Interviewer: What surface does the binder cover?

Designer: A mostly helical patch on an Rsd/AlgQ family anti-sigma factor from a Gammaproteobacteria bacterium, with nonpolar side chains lying among polar and charged ones. Every structure and binding change here is a computer prediction rather than an observation.

Interviewer: The target sequence is: MSESQIHTIKEIAKRISSEDDRRNKLAHTIDELLGERQEVLVAYVELAALESGNAPLDEVLTKLKRFNQRLVDYAALGHFEIYQRIMDGKERRESIKAIASEIYPVISRTTDYFVEFNDKYEGADGRDSITPLSEDLSLIGESMASRIEKEDKLLREMSDQVLLHKGN

The starting 69-residue minibinder is: MTEEQKKEKLRNLLIALRLFLVTPWYGKFNLDPIIDAYRQFREEFPDEPDDPEVQEAERLFDELIEARR

Here is the predicted structure of the unmutated complex.
């Protein structure tokens, strides 16, 4: 680890050690999730447009790898940094716990589906290995829409108390 | 391209448009990929004005551009 990286780590630690930074930490986590979500959406549309055209196989496989990476990163960030923490009892607000319990079946099923999609295509290396891709992209896109809808129900409730500046 | 392949491409475009519409805007959102995908679809499948899914894709695209400008 370089001296520059160590200096940056110390600066980050100073920012998050304050009692006032607990609210900022939640907002940062939500912002990070929304950034990963945008990356997944961009990767999805780039892959879907390319897959249905005349694109060379290697371009399709490259975009597929990127989409897989973004999909797993998005699912893991939400699952471990938000939903698992609520399920482990680290959230005391009853309205948040109630919404989390309501949406968790969809979060859990879509996480499972995202992992299954990744496992199916992680080793893709030929035209035969992506034959079902167009249909699977349709199914994963519907799962993403369902997850985003449920996530936003929770995220809006979590962020009401920090007055995040986003239209409802 | 077969009719089945065309329908799958249109279905995936509709899903992508809905994904972009339902995603909360928390700053500048890069619309270039969805704009490019929509324009590519229009170039490949010109003038199907009676197809309800083509009409829906046009409606969603117009809504997306209006909402995100």
């Amino acid at each position: 680890m370089s001296e520059s990286q160590i200096h940056t780590i110390k600066e980050i630690a100073k920012r998050i050690s304050s009692e006032d930074d607990r609210r900022n930490k939640l907002a940062h986590t939500i912002d990070e999730l929304l950034g990963e979500r945008q990356e997944v959406l961009v990767a999805y549309v780039e892959l879907a447009a390319l897959e249905s055209g005349n694109a060379p196989l290697d371009e399709v496989l490259t975009k597929l790898k990127r989409f897989n990476q973004r999909l797993v990163d998005y699912a893991a960030l939400g699952h471990f940094e938000i939903y698992q923490r609520i399920m482990d009892g680290k959230e005391r607000r009853e309205s948040i716990k109630a919404i989390a319990s309501e949406i968790y079946p969809v979060i859990s099923r879509t996480t499972d589906y995202f992992v299954e999609f990744n496992d199916k295509y992680e080793g893709a290396d030929g035209r035969d290995s992506i034959t079902p891709l167009s249909e699977d992209l349709s199914l994963i896109g519907e799962s993403m829409a369902s997850r985003i809808e449920k996530e936003d129900k929770l995220l809006r409730e979590m962020s009401d108390q920090v007055l995040l500046h986003k239209g409802n | 391209m077969t009719e089945e392949q065309k329908k799958e491409k249109l279905r995936n475009l509709l899903i992508a448009l809905r994904l972009f519409l339902v995603t909360p805007w928390y700053g500048k959102f890069n619309l270039d990929p969805i704009i490019d995908a929509y324009r590519q679809f229009r170039e490949e499948f010109p003038d199907e004005p009676d197809d309800p899914e083509v009409q829906e894709a046009e409606r969603l695209f117009d809504e997306l551009i209006e909402a995100r400008r």

The first swap is N12L, in binder helix 1. What does the asparagine touch?

Designer: That is unclear, because the starting design cannot be placed reliably. With the swap, the modelled interaction gets stronger. L12 rests against target A48, L137 and S138, a largely nonpolar spot that probably suits leucine better than a polar amide. This becomes the working design.

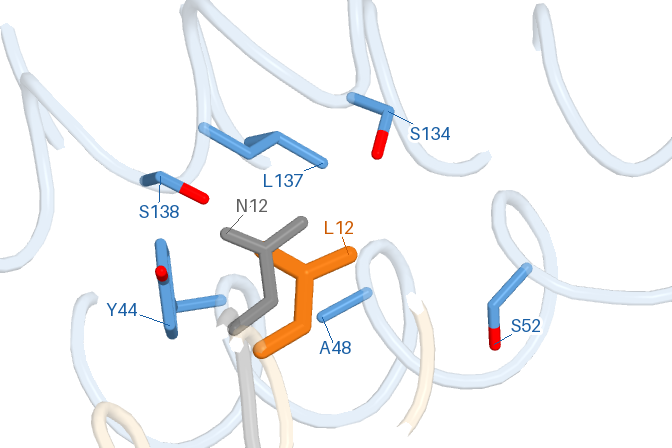
N12L near target A48, L137 and S138, with the old side chain gray, the new one orange and target residues blue. Dashes in these pictures mark polar contacts in a single prediction; the text goes by what most predictions agree on, which may be fewer bonds.

Interviewer: What about L19I, in the same helix?

Designer: L19 nestles among target L41, Y44, M144 and A145. The swap weakens the modelled interaction and leaves the placement uncertain. Isoleucine is equally greasy, but it branches nearer the backbone and may fit this hollow poorly. L19 stays.

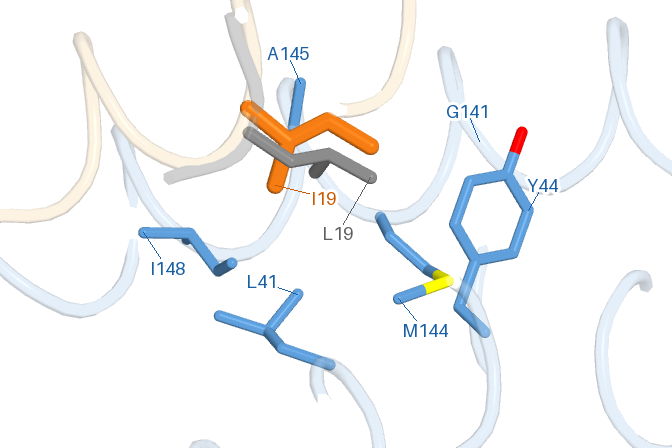
L19I with target L41, Y44, M144 and A145.

Interviewer: And R11H?

Designer: R11, also in helix 1, lies against target S138 and hydrogen-bonds to it. The modelled interaction is about the same. Histidine keeps the hydrogen bond, which may be enough, though the packing there goes, as does binder P33's contact with target V45. The working design keeps arginine.

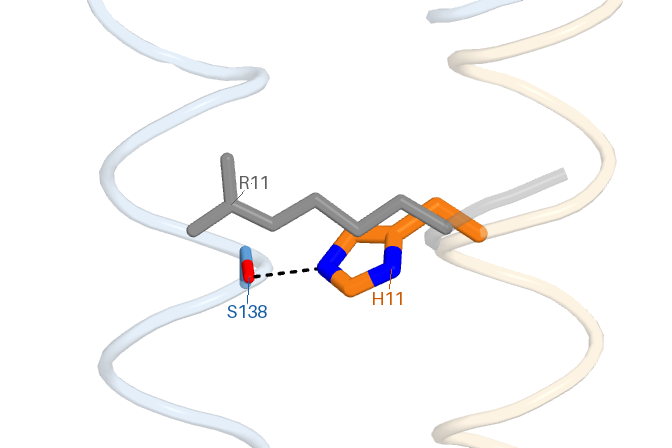
R11H beside target S138.

Interviewer: What happens with T23S and A37P together?

Designer: Binder T23, in the loop, leans on target R37 and L41, while binder A37, in helix 2, grazes V45 and A49. The modelled interaction gets weaker. S23 hydrogen-bonds to target R37 and D152, P37 meets V45, and binder K9 reaches A49, but P33 leaves V45. Lost packing at 23 or proline straining the helix could outweigh the gains. Neither swap is kept.

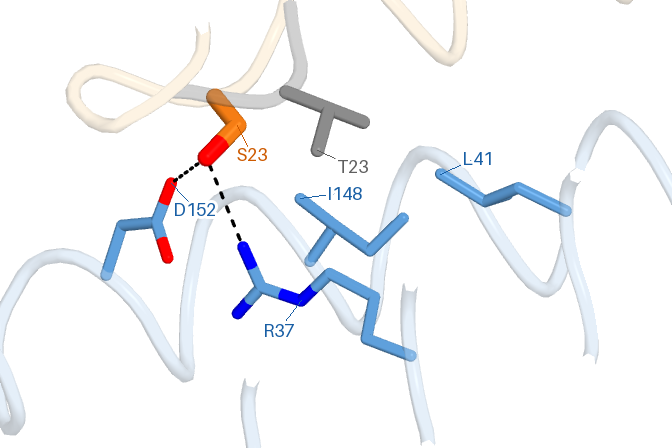
T23S with target R37, L41 and D152.

Interviewer: How about Y26F with I34V?

Designer: The binder's loop residue Y26 touches target L34, and its I34, in helix 2, touches V45. Together the swaps give a weaker modelled interaction, with no dependable placement. One removes a hydroxyl and the other shortens a nonpolar side chain. Either could be responsible, and both are dropped.

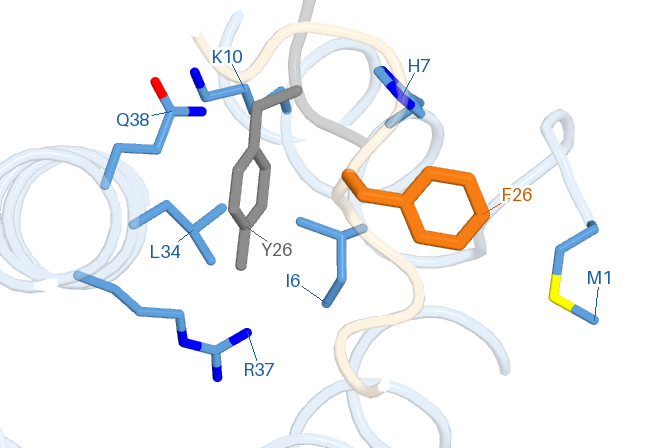
Y26F near target L34, R37 and Q38, with the variant laid onto the earlier design's pose.

Interviewer: And L12Y paired with W25Y?

Designer: L12 sits against target A48, L137 and S138, while W25, in the loop, has no consistent partner. The modelled interaction becomes far weaker, and the binder's position is unresolved. Tyrosine may be too bulky at 12, but the loop swap could also contribute. The working design is unchanged.

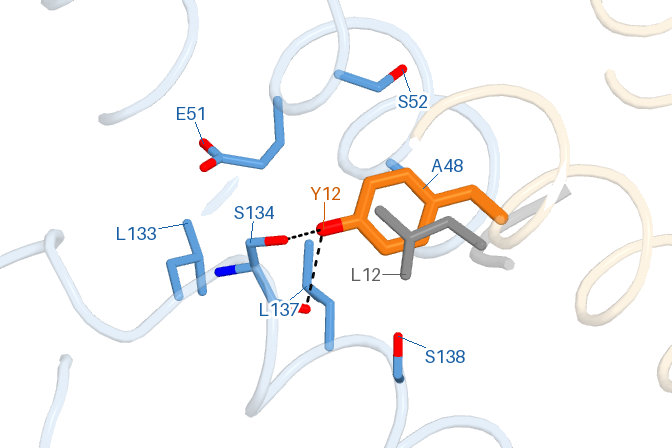
L12Y with target A48, L137 and S138.

Interviewer: What does A16G do?

Designer: A16, in helix 1, presses its methyl group against target Y44. Without it, the modelled interaction weakens and no clear pose emerges. Glycine offers no side chain and tends to loosen helices, so both packing and helix stability may suffer. Alanine stays.

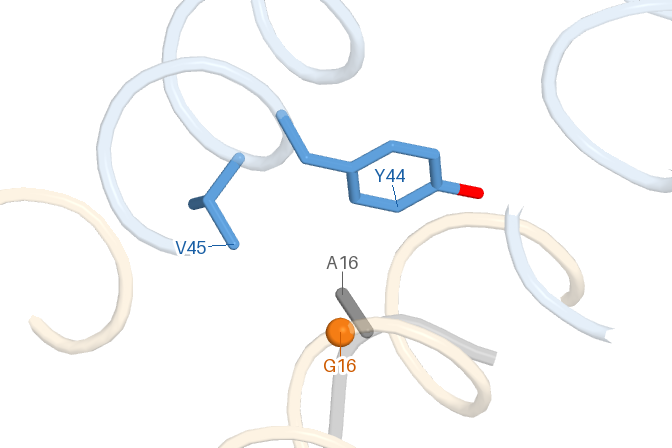
A16G beside target Y44 and V45.

Interviewer: What about Q40I, in helix 2?

Designer: Q40 only brushes target A49. The modelled interaction hardly changes. Isoleucine finds no lasting contact, which suggests that a greasier side chain has little to work with at this edge. It is not adopted.

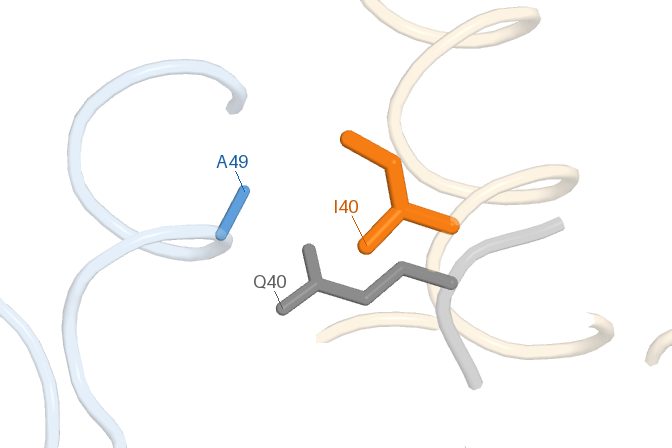
Q40I near target A49.

Interviewer: And Y26M?

Designer: Y26 lies against target L34, and replacing it leaves the modelled interaction roughly level. Methionine keeps that contact, so an aromatic ring seems unnecessary. Binder V22 and W25 pick up target I148 and L155, while T23 loses L41, perhaps an even trade. Tyrosine remains.

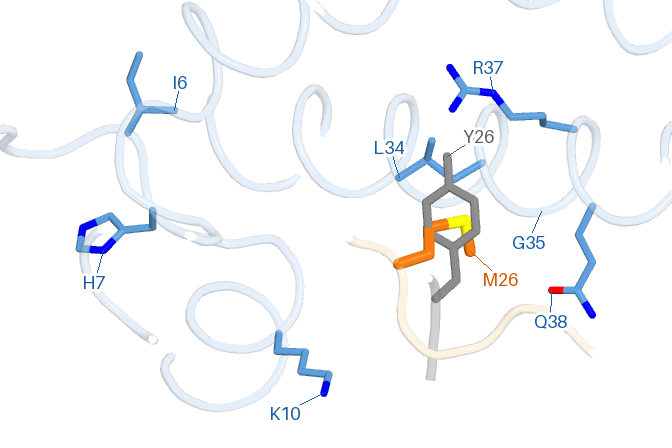
Y26M with target L34, R37 and Q38.

Interviewer: How does L12I fare?

Designer: It replaces the leucine touching target A48, L137 and S138. The modelled interaction is weaker, and the binder no longer settles convincingly. Since the two side chains are isomers, the spot probably selects for shape as well as greasiness. Leucine is retained.

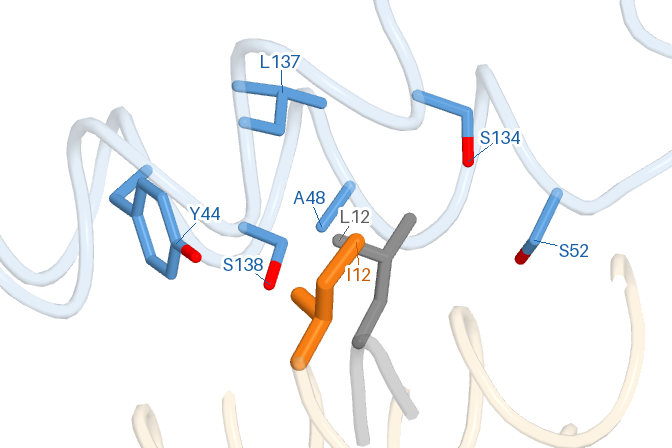
L12I with target A48, L137 and S138.

Interviewer: What comes of R18E with K28P?

Designer: R18, in helix 1, has no regular contact with the target, and K28, in the loop, skims target Q38. This pair strengthens the modelled interaction. Yet E18 still has no partner and P28 still only skims Q38, so contacts don't explain it. Proline might stiffen the loop, or the reduced positive charge might help, but neither swap is tested alone. Both join the working design.

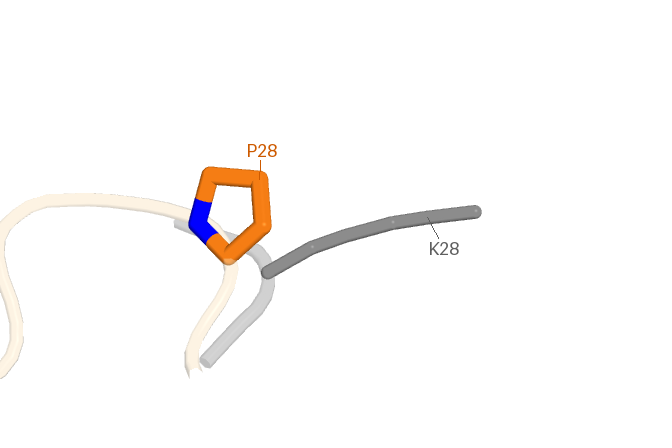
K28P, with no target residue close enough to be drawn.

Interviewer: And T23N?

Designer: In the working design, T23 rests on target L41. With asparagine, the modelled interaction gets much stronger. N23 keeps L41 and hydrogen-bonds to target R37, while binder V22 gains I148. The amide may have the reach to bond with arginine while staying seated on the leucine. Serine also bonds to R37 but lacks the L41 contact, though its accompanying proline swap clouds the comparison. N23 is carried forward.

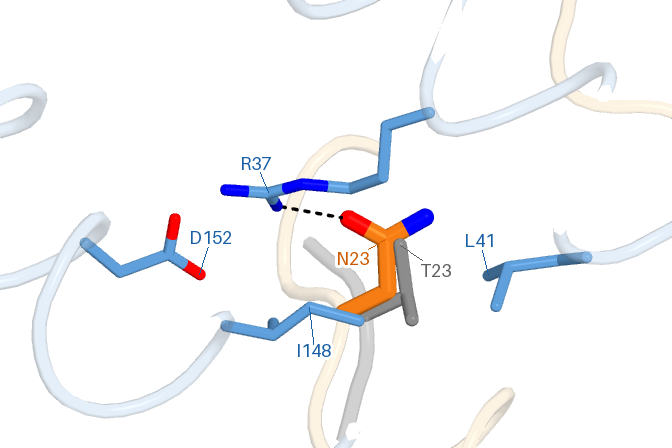
T23N with target R37, L41, I148 and D152.

Interviewer: What about K9A together with W25K?

Designer: K9, in helix 1, touches target S52. W25 now lies against target L34 and L155 and hydrogen-bonds to D152. The modelled interaction weakens sharply, with no trustworthy pose. Lysine cannot supply tryptophan's broad ring, and alanine may fall short of S52. Either loss could matter, and both swaps are set aside.

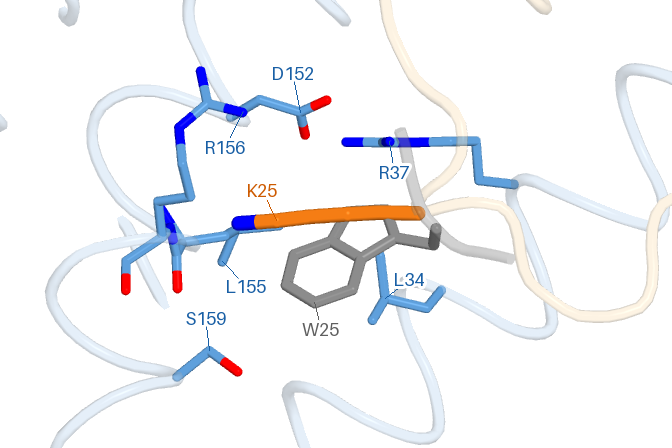
W25K near target L34, D152 and L155, with the variant laid onto the earlier design's pose.

Interviewer: And E44N, in helix 2?

Designer: Binder E44 makes no persistent contact with the target. The modelled interaction comes out far weaker. N44 hydrogen-bonds to the backbone of target S52. Binder E8 meets target E135 and bonds to its backbone, bringing like charges close. Meanwhile, binder L12 loses S138, I15 loses Y44 and V22 loses I148. Repulsion and disturbed packing plausibly cost more than the new bonds return, so E44 stays.

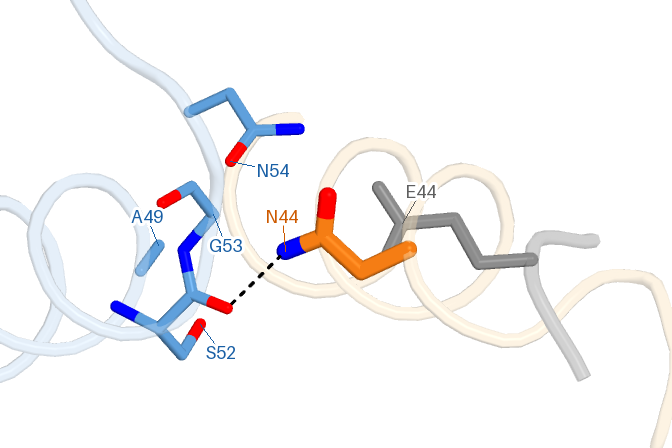
E44N near target A49 and S52.

Interviewer: What does F29Q do in the loop?

Designer: F29 lies across target Q38 and L41. There is little change in the modelled interaction. Glutamine makes only glancing contact with Q38, but binder N23 gains a hydrogen bond to that residue, possibly offsetting the missing ring. The working design keeps phenylalanine.

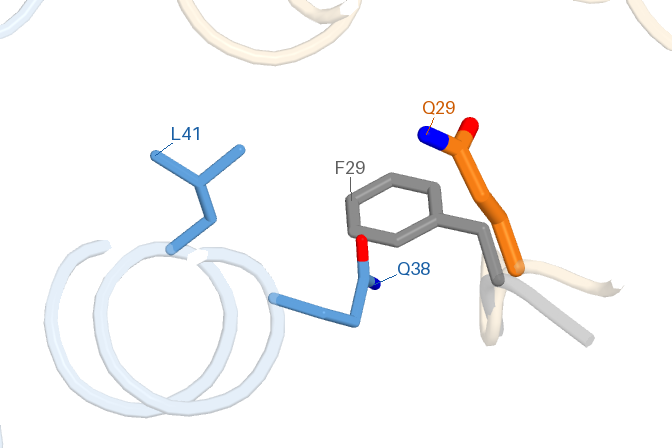
F29Q with target Q38 and L41.

Interviewer: And E8P with F20L, both in helix 1?

Designer: E8 lightly touches target S52 and S134, while F20 covers L41 and V45. The result is a much weaker modelled interaction. The binder shifts, with P8 grazing S134 and S138, and L20 holding only V45. Binder I15, Y26 and A37 gain target E142, Q38 and A49, respectively, but L12 loses S138, I15 loses Y44 and A16 loses V45. Proline may distort the helix, or leucine may underfill the ring's space. Neither is kept.

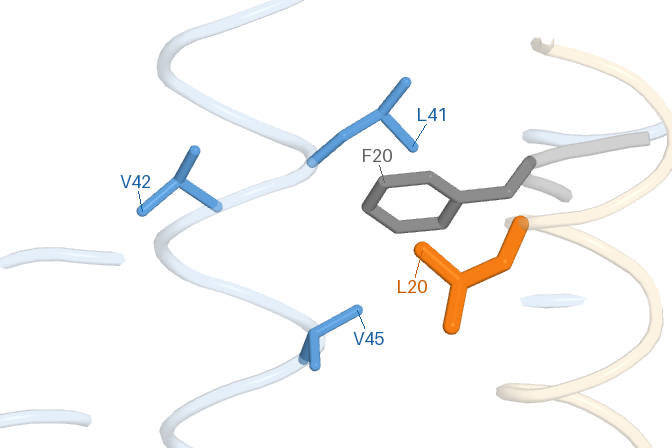
F20L with target L41, V42 and V45.

Interviewer: Which design is best overall?

Designer: The one carrying N12L, R18E, T23N and K28P. Its modelled interaction is far stronger than at the start, and its interface is confidently predicted.

Its sequence is: MTEEQKKEKLRLLLIALELFLVNPWYGPFNLDPIIDAYRQFREEFPDEPDDPEVQEAERLFDELIEARR

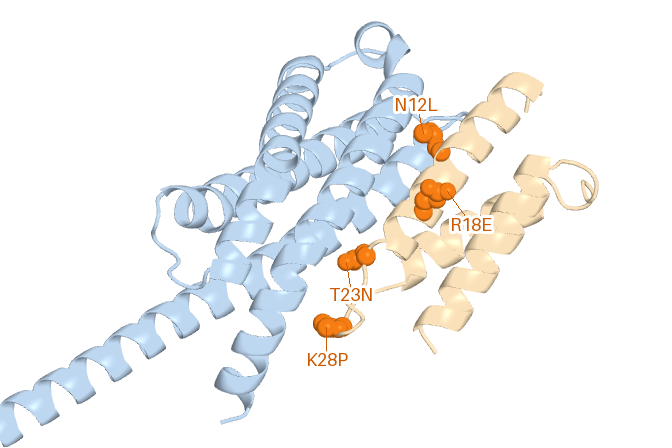
The final complex, with the target pale blue, the binder pale orange and side chains that differ from the start as orange spheres.

Interviewer: So what does this target want from a binder?

Designer: The predictions favor a closely fitted nonpolar face on helix 1. That means leucine at 12 against target A48, L137 and S138, leucine at 19 among L41, Y44, M144 and A145, and alanine at 16 against Y44 and V45. Binder I15 and F20 extend that face, though neither is tested alone. Beside it, R11 bonds to target S138 and forms a salt bridge with E135, although histidine does about as well.

In the loop, they favor asparagine at 23, bonding to target R37 while touching L41. W25 spans target L34, D152 and L155, but its individual worth is uncertain, as is that of E18 or P28 within their helpful pair. Binder positions 26, 29 and 40 tolerate some change.

The predictions argue against isoleucine at 12 or 19, glycine at 16 and asparagine at 44. They also suggest caution with prolines inside helices, with acids brought close to target E135, and with new hydrogen bonds that come at the expense of nonpolar packing.